Designing a minibinder against an archaeal radical SAM protein

The target is a radical SAM protein from a Candidatus Bathyarchaeota archaeon: MKKLVGVTKVAYKIIQIKLKKKLPILSSADIANSCNLKCKHCYWWLNRTPRKELSADEWRNVVREKFVKNDVMSISLTGGEPLLRPDVIEAILSEMKWRYVTIVTNGTLPLVDFGAGYFISIDGTESIHDAIRDEKTYRKVKQNVLDHPEVNVVINMTINSLNYGCVEDVADEWYILARAFTFQLLTHGNN

The starting binder is: SSKLKLLKSKEKKIGNITIEKYLYEQDGEKYLLTITTEDLDDKGNTMITIFLELPRDGLEEKFDN

Backbone model:
């Protein structure tokens, strides 16, 4: 079924063009220093350093002093798995109020409706996603999204050498469930 | 299947960030593609974010803003 073929081809072509060019950064807040998945090749686990997690009240202060006072309009909540810290999510939302908060999650935990947007991390088609995660999670993620139709879902795909060919297939499979797609890639300039 | 049509496009630069917006139409539905390129340093490192929004009310107004 060719639901998004034209638009996804444009997005895929842009990805291919940008892979020959240069790269950027986004603002994020790493709120959890643990994850419910043990991906053998996950960059988060490979680069993890022991860090003291902030309390919910400490996060309220950080958000107020560092983000709200500086007119930051949007925060992406990241980490290992931010859904392991619902207390922190609620604290941040209370300080952000009408501003945009997104939760970047692996999607394997219940998608509690905090009133924030969800960026569900999908690394490719089922076989590629499960291979990258080194754990069979794809079907659980899809079932969790199906179980929470009230939640706004954005499919988030970090582009790499293993999955760049999956863009159209991921878009076609998730089209009816998602409000949007985001594809992110880090490219290096000439050294 | 119907043809994908580009209705409008624009580009805006804010410091080290370039934002490109493309409003497409296919089968009577509108799609907004936003490409954000942020230069991270003087060494040529950049982040590219491609955000594809599916049809909804107010999408064309979002392009205009």
């Amino acid at each position: 079924m060719k639901k998004l073929v034209g638009v996804t081809k444009v997005a895929y072509k842009i990805i291919q063009i940008k892979l020959k060019k240069k790269l950027p950064i986004l603002s994020s807040a790493d709120i959890a220093n643990s994850c419910n998945l043990k991906c053998k090749h996950c960059y988060w686990w490979l680069n993890r350093t022991p860090r003291k997690e902030l309390s919910a009240d400490e996060w309220r202060n950080v958000v107020r002093e560092k983000f709200v006072k500086n007119d930051v309009m949007s925060i992406s909540l990241t980490g290992g798995e931010p859904l392991l810290r619902p207390d922190v999510i609620e604290a941040i939302l209370s300080e952000m109020k009408w501003r945009y908060v997104t939760i970047v999650t692996n999607g394997t935990l219940p998608l509690v409706d905090f009133g924030a947007g969800y960026f569900i991390s999908i690394d490719g088609t089922e076989s590629i996603h499960d291979a990258i995660r080194d754990e069979k999670t794809y079907r659980k993620v899809k079932q969790n999204v199906l179980d929470h139709p009230e939640v706004n879902v954005v499919i988030n795909m970090t582009i790499n050498s293993l999955n760049y060919g999956c863009v159209e297939d991921v878009a076609d499979e998730w089209y009816i469930l998602a409000r949007a797609f985001t594809f992110q890639l880090l490219t290096h300039g000439n050294n | 299947s119907s043809k994908l049509k580009l209705l409008k496009s624009k580009e805006k630069k804010i410091g080290n960030i370039t934002i490109e917006k493309y409003l497409y139409e296919q089968d009577g539905e509108k799609y907004l593609l936003t490409i954000t390129t942020e230069d991270l340093d003087d060494k040529g490192n950049t982040m590219i974010t491609i955000f594809l929004e599916l049809p909804r009310d107010g999408l064309e107004e979002k392009f205009d803003n």

All structures and binding effects here are computed estimates that only experiments could confirm.

The binder's loop residue L40 grazes the target's L186. Does the swap L40→I hold the target more firmly? No, just as firmly, the prediction says. Isoleucine sits more snugly against L186, apparently to little effect, so the starting binder remains the best design so far.

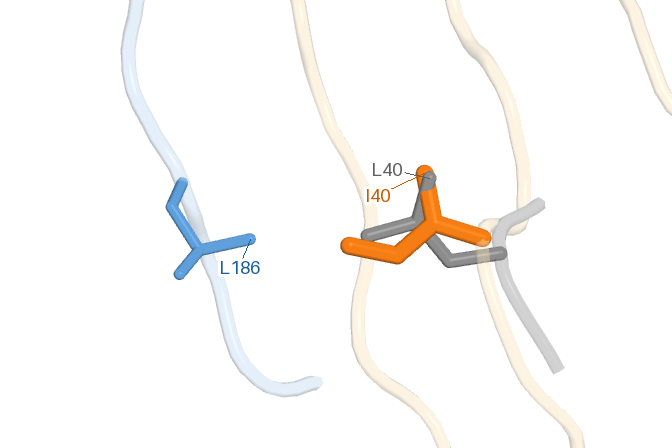
L40→I beside the target's L186, with the old side chain gray, the new one orange and target residues blue. These views use one predicted model apiece and draw its polar contacts as dashes; the text follows the consensus of the predictions, so the two can differ.

The binder's I48 rests on the target's L185 and hydrogen-bonds to it backbone to backbone, while its L4 and E38 have no lasting contact. How does a variant with L4→M, E38→R and I48→R stack up? Roughly level in predicted binding, so it is set aside. The binder shifts and R48 loses the side-chain contact, but the backbone bond survives, which may explain the tolerance.

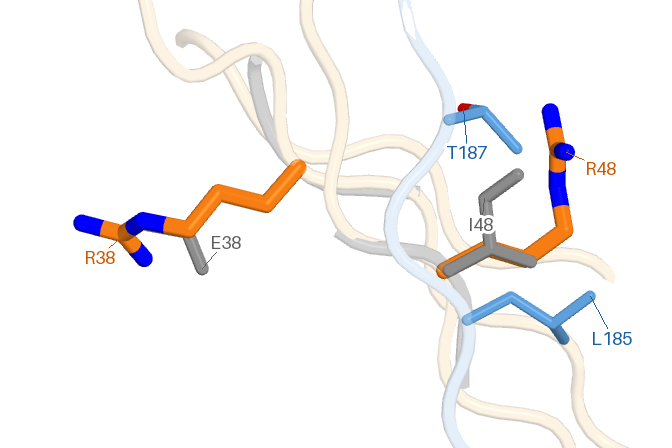
I48→R and E38→R, with the target's L185 and T187.

The binder's T46 pairs its backbone with the target's T187. What does T46→I do to recognition? It looks essentially the same in the model, and threonine stays. Isoleucine adds side-chain contact with T187, but the binder moves and its N45 loses a hydrogen bond to the target's H188, perhaps cancelling the gain.

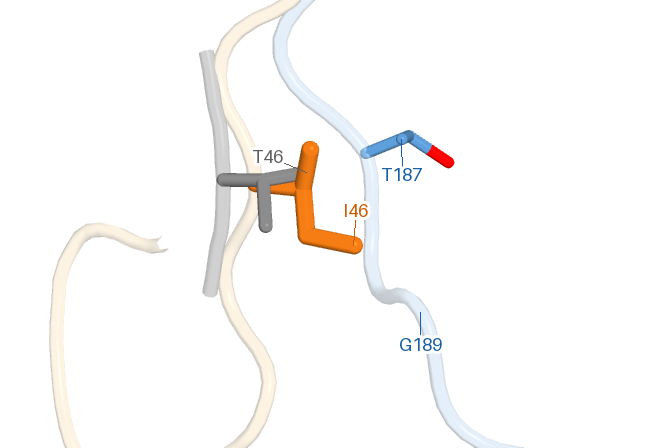
T46→I, with the target's T187 and G189.

Besides that bond from N45, the binder has M47 brushing the target's L185 and L186, and R56 near the like-charged R179. Do N45→H, M47→D and R56→K compromise binding? Yes, predicted binding is weaker, with no reliable placement of the binder. A charged aspartate beside leucines is a plausible cause, though no swap is tested alone.

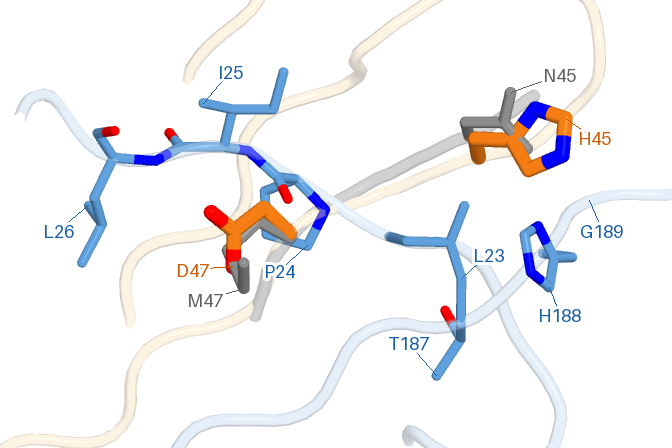
N45→H and M47→D overlaid on the earlier complex, near the target's L23 to L26 and T187 to G189.

Would the binder do better or worse after T46→Q, M47→F and D57→K, the last at a position with no target contact? Better, by prediction, and this becomes the best design so far. Q46 keeps the backbone bond, and F47 lies against the target's Q184, L185 and L186. The ring probably covers this surface more fully than methionine, though the swaps share the credit.

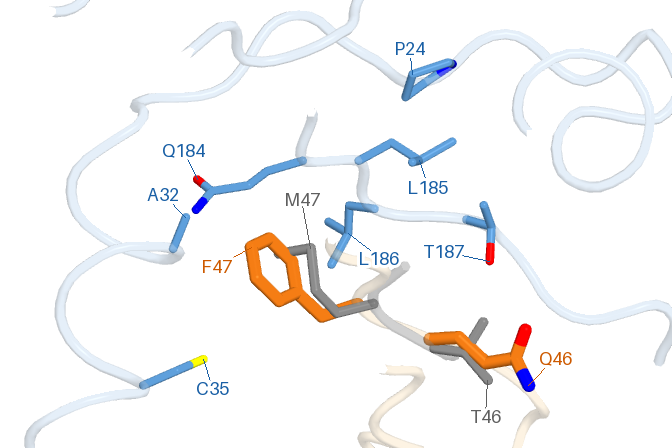
M47→F and T46→Q, with target residues including Q184 to T187.

The binder's L54 nestles against the target's Y175, R179 and F181, with a backbone bond to R179, which R56 also touches. Do F47→I, L54→E and R56→Q tighten the grip of the best design so far? No, it is predicted to be far looser, and no dependable complex emerges. Losing the ring at 47 or putting an acid among aromatic residues could each contribute.

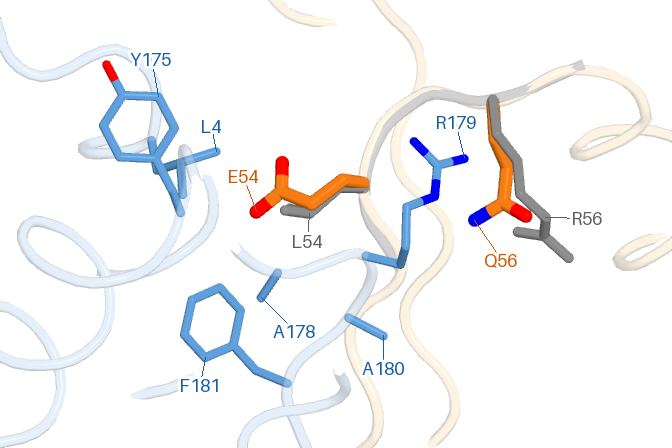
L54→E and R56→Q overlaid on the earlier complex, near target residues including Y175, R179 and F181.

How does L54→F alone compare, in that same niche? It falls far behind in predicted binding, and the binder's position becomes uncertain. The site may lack room for a rigid ring, however hydrophobic.

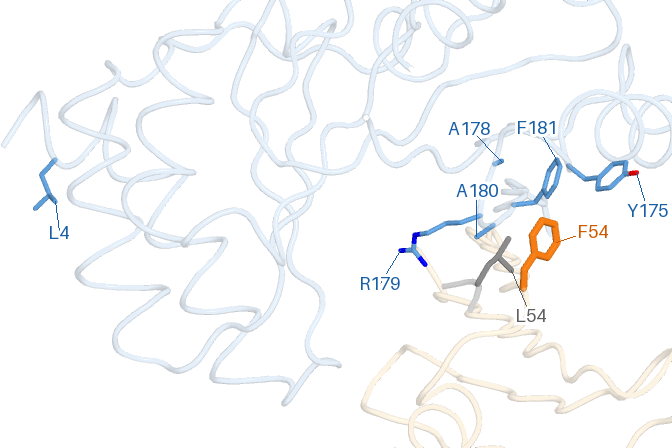
L54→F, with target residues including Y175, R179 and F181.

The binder's I35 leans on the target's helical I14. How is recognition affected by I35→L, together with F47→D and R56→V at the contacts already described? Predicted recognition suffers, and the model cannot settle on an arrangement. Both variants with aspartate at 47 fare worse, hinting that charge suits this spot poorly, though both carry other swaps.

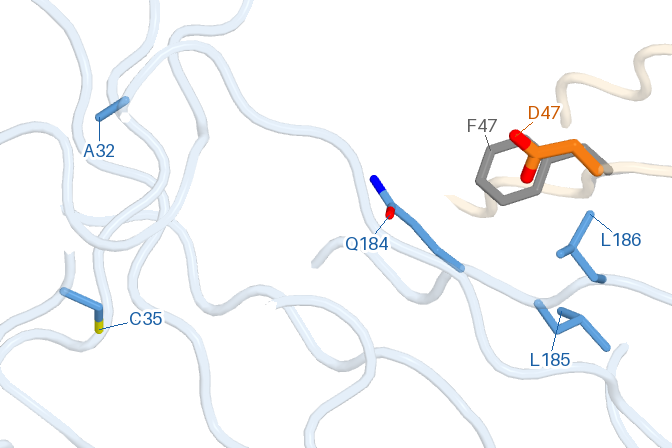
F47→D, with the target's A32, C35 and Q184 to L186.

The binder's L52 touches the target's V7 and pairs its backbone with F181. Does L52→T compromise binding? Yes, in the prediction it does. The backbone bond remains, but the V7 contact goes, the binder shifts, and its L4 leaves the target's G6, V7 and V10. Threonine is probably too short and polar to reach that helix.

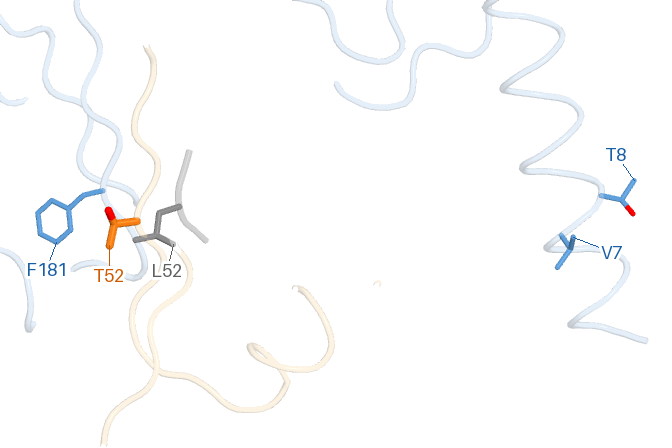
L52→T, with the target's V7, T8 and F181.

The binder's G44 makes a backbone bond with the target's G189, and its I17 makes no lasting contact. Would I17→L and G44→A bind better or worse? Worse, the model suggests. A44 keeps the bond, yet the binder moves and its L4 again leaves the helix. The loop may need glycine's flexibility, but the swap at 17 could also matter.

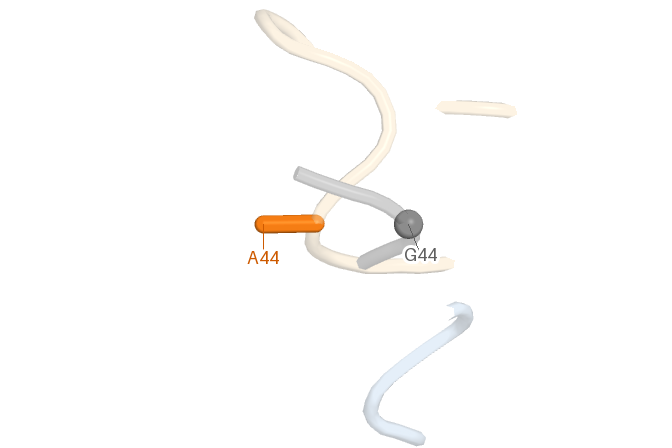
G44→A, with no target residue close enough to be drawn.

The binder's F51 lies on the target's F119, A180 and T182, and F47 covers Q184 to L186. Do F47→M and F51→L give a firmer hold? No, the predicted hold is weaker. Both replacements only skim the target, and the binder's L4 loses its helix contacts. These surfaces seem to favor broad rings.

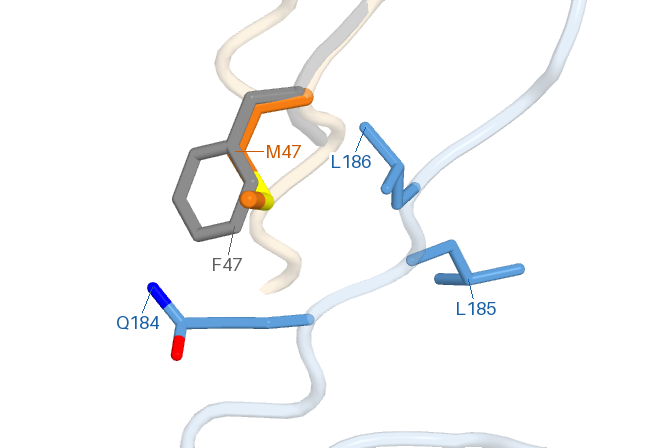
F47→M, with the target's Q184, L185 and L186.

How does a variant with I35→V, at the target's I14, and L54→K, in the niche by Y175, R179 and F181, stack up? It is predicted to come out ahead, and becomes the best design so far. V35 only grazes I14. K54 gives up F181 but keeps its other contacts and adds hydrogen bonds to the backbone of Y175 and A178, while the binder's Y31 also bonds to Y175. Lysine's slender chain and amine may suit these backbone carbonyls as neither glutamate nor phenylalanine can, although its effect is not isolated.

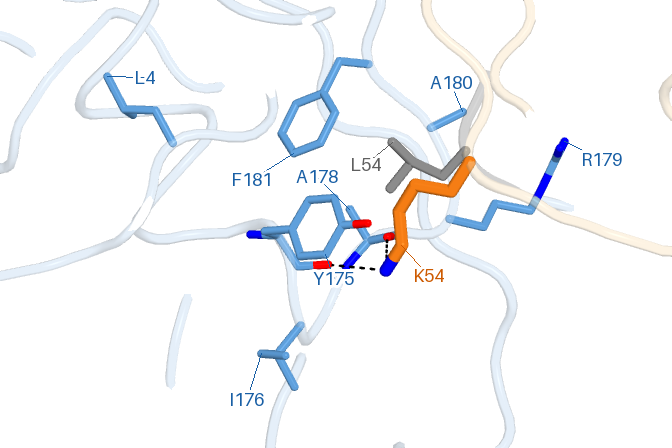
L54→K, with target residues including Y175, A178 and R179.

The binder's N45 now hydrogen-bonds to the target's H188 and the backbone of G189, while its Y22 and F63 have no stable contact. What do Y22→F, N45→Q and F63→Y do to recognition? It is expected to suffer. The binder shifts, and Q45 trades those bonds for faint contact with L186 through G189. Any of the swaps could be responsible.

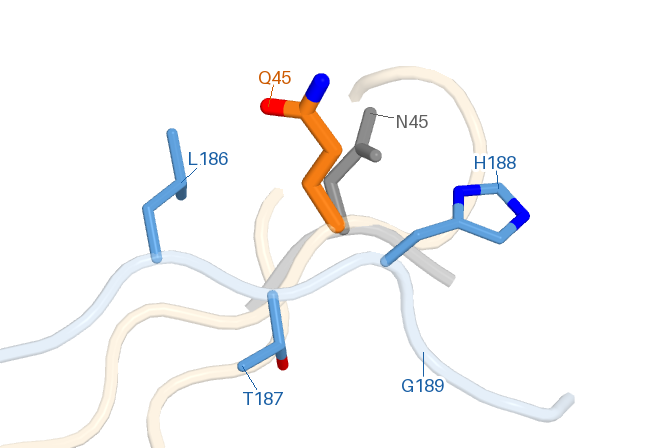
N45→Q overlaid on the earlier binder, with the target's L186 to G189.

Does N45→Q, at that same bonded position, compromise binding when joined by E11→T and I19→T, neither at a contact? It doesn't; predicted binding strengthens, making this the best design so far. Q45 settles against the target's L186, F47 reaches its S34, and the binder's Y31 exchanges the Y175 bond for contact with the target's L4. Since glutamine appears in both a loss and a gain, the accompanying swaps probably matter.

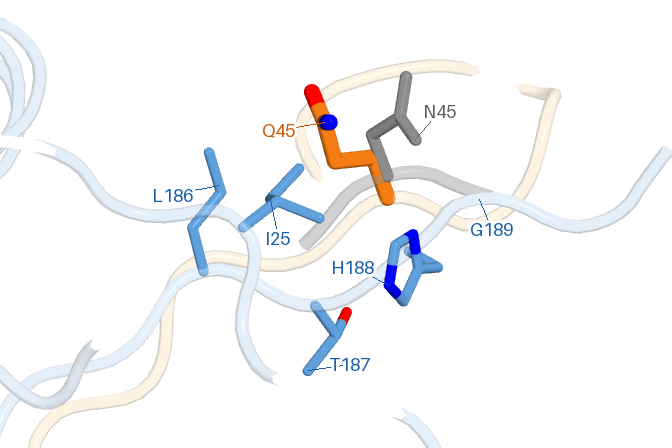
N45→Q, with the target's I25 and L186 to G189.

The binder's E20, on its second strand, just brushes the target's K18. Would E20→D bind better or worse? Far worse, by prediction. The shorter acid loses that contact, and the binder shifts, pulling its L4 and Y24 off the target's helix. So faint a contact hardly explains the drop, and aspartate's poorer fit in strands may contribute.

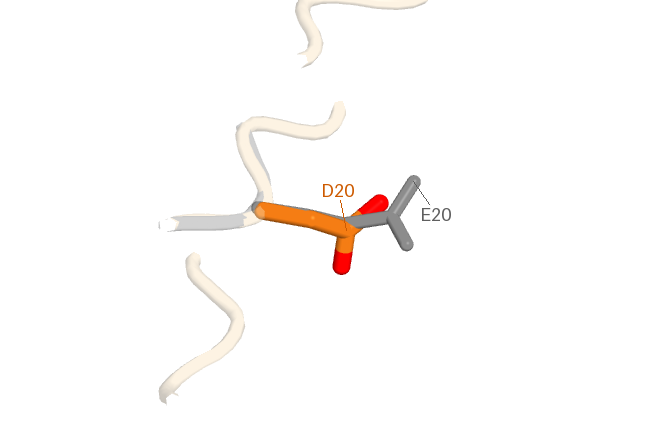
E20→D, with no target residue close enough to be drawn.

The binder's own I14, on its first strand, has no lasting target contact. Does I14→V leave the target bound more firmly? Yes, according to the model, and it becomes the best design so far. Valine makes no contact either, and F47 loses the target's S34, so the contacts do not explain the gain.

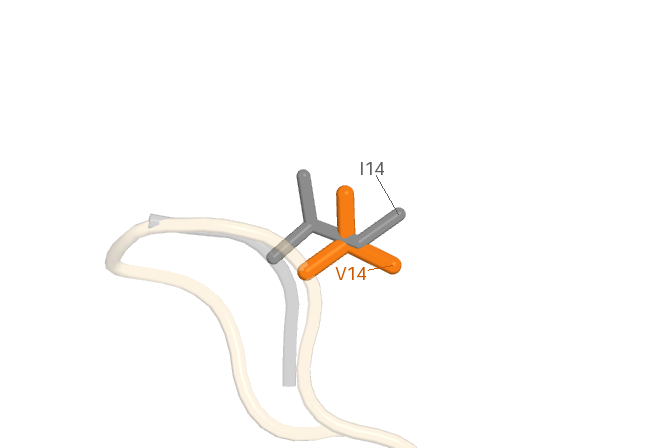
I14→V, with no target residue close enough to be drawn.

The binder's L4 touches the target's G6 and V7, its Y31 touches V7, and F47 rests on Q184. How does a variant with L4→V, Y31→R and F47→Y compare? It is far behind in predicted binding. Y47 touches Q184 and L186, but V4 loses contact, R31 turns to Y175, and the displaced binder lets go of the target's V10, I14 and K18. Losing the helix seems the likeliest cause.

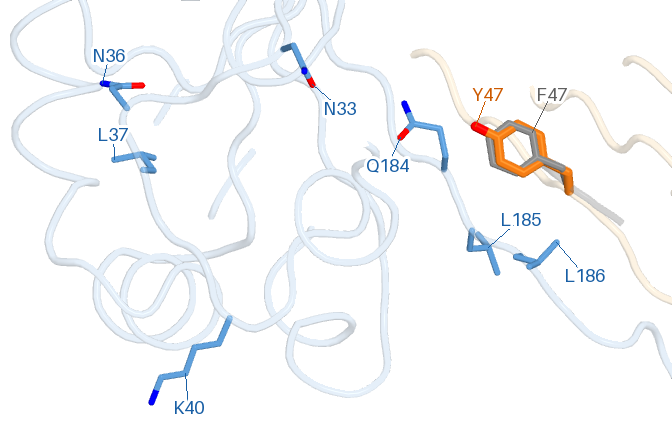
F47→Y, with target residues including Q184, L185 and L186.

The binder's E38 forms a salt bridge with the target's K40, and its I50 sits among A11, I14, I15 and F183, pairing with the backbone of F183. How do E38→P and I50→L affect recognition? Predicted recognition suffers badly. L50 keeps the same partners, whereas P38 loses the salt bridge. Proline also disrupts strands, making it the stronger suspect, though neither swap is tested alone.

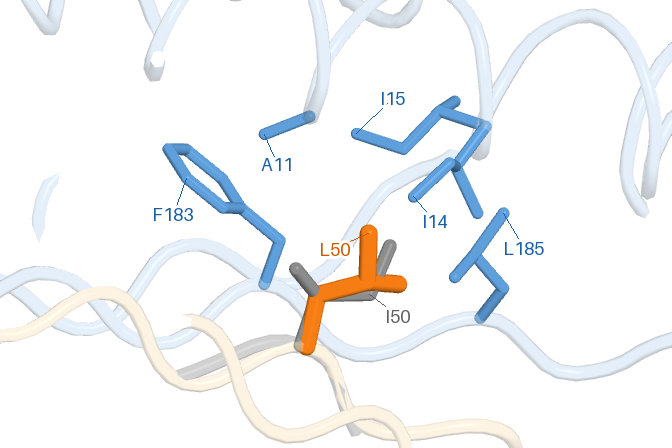
I50→L, with the target's A11, I14, I15, F183 and L185.

The best design overall, predicted to bind far better than the start, carries E11→T, I14→V, I19→T, I35→V, N45→Q, T46→Q, M47→F, L54→K and D57→K: SSKLKLLKSKTKKVGNITTEKYLYEQDGEKYLLTVTTEDLDDKGQQFITIFLEKPRKGLEEKFDN

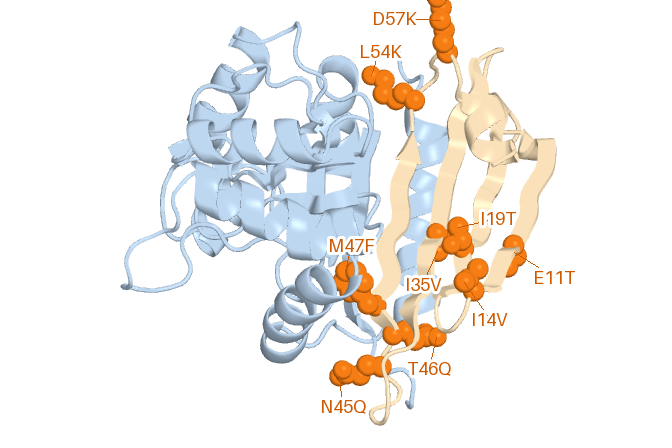
The final complex, with the target pale blue, the binder pale orange and changed side chains as orange spheres.

The predictions favor a binder that extends the target's sheet, with binder positions 46, 48, 50 and 52 pairing backbones with the target's T187, L185, F183 and F181, flanked by bonds from 44 and 54. Positions 46 and 48 tolerate varied side chains. The favored designs have phenylalanine at 47 and 51 to cover the strand, isoleucine at 50 and leucine at 52 to reach the helix, and a flexible lysine at 54 for the backbone of the target's Y175 and A178.

They also keep the binder's L4, Y24, Y31, L33 and V35 against the helix from G6 to I14, a grip that slips in many weaker variants, along with G44, E20 and the salt bridge from E38 to the target's K40. Single swaps argue against a ring at 54, threonine at 52 and aspartate at 20. Combined swaps suggest, less firmly, avoiding acids at 47 and 54, proline at 38, and trading away the rings at 47 and 51.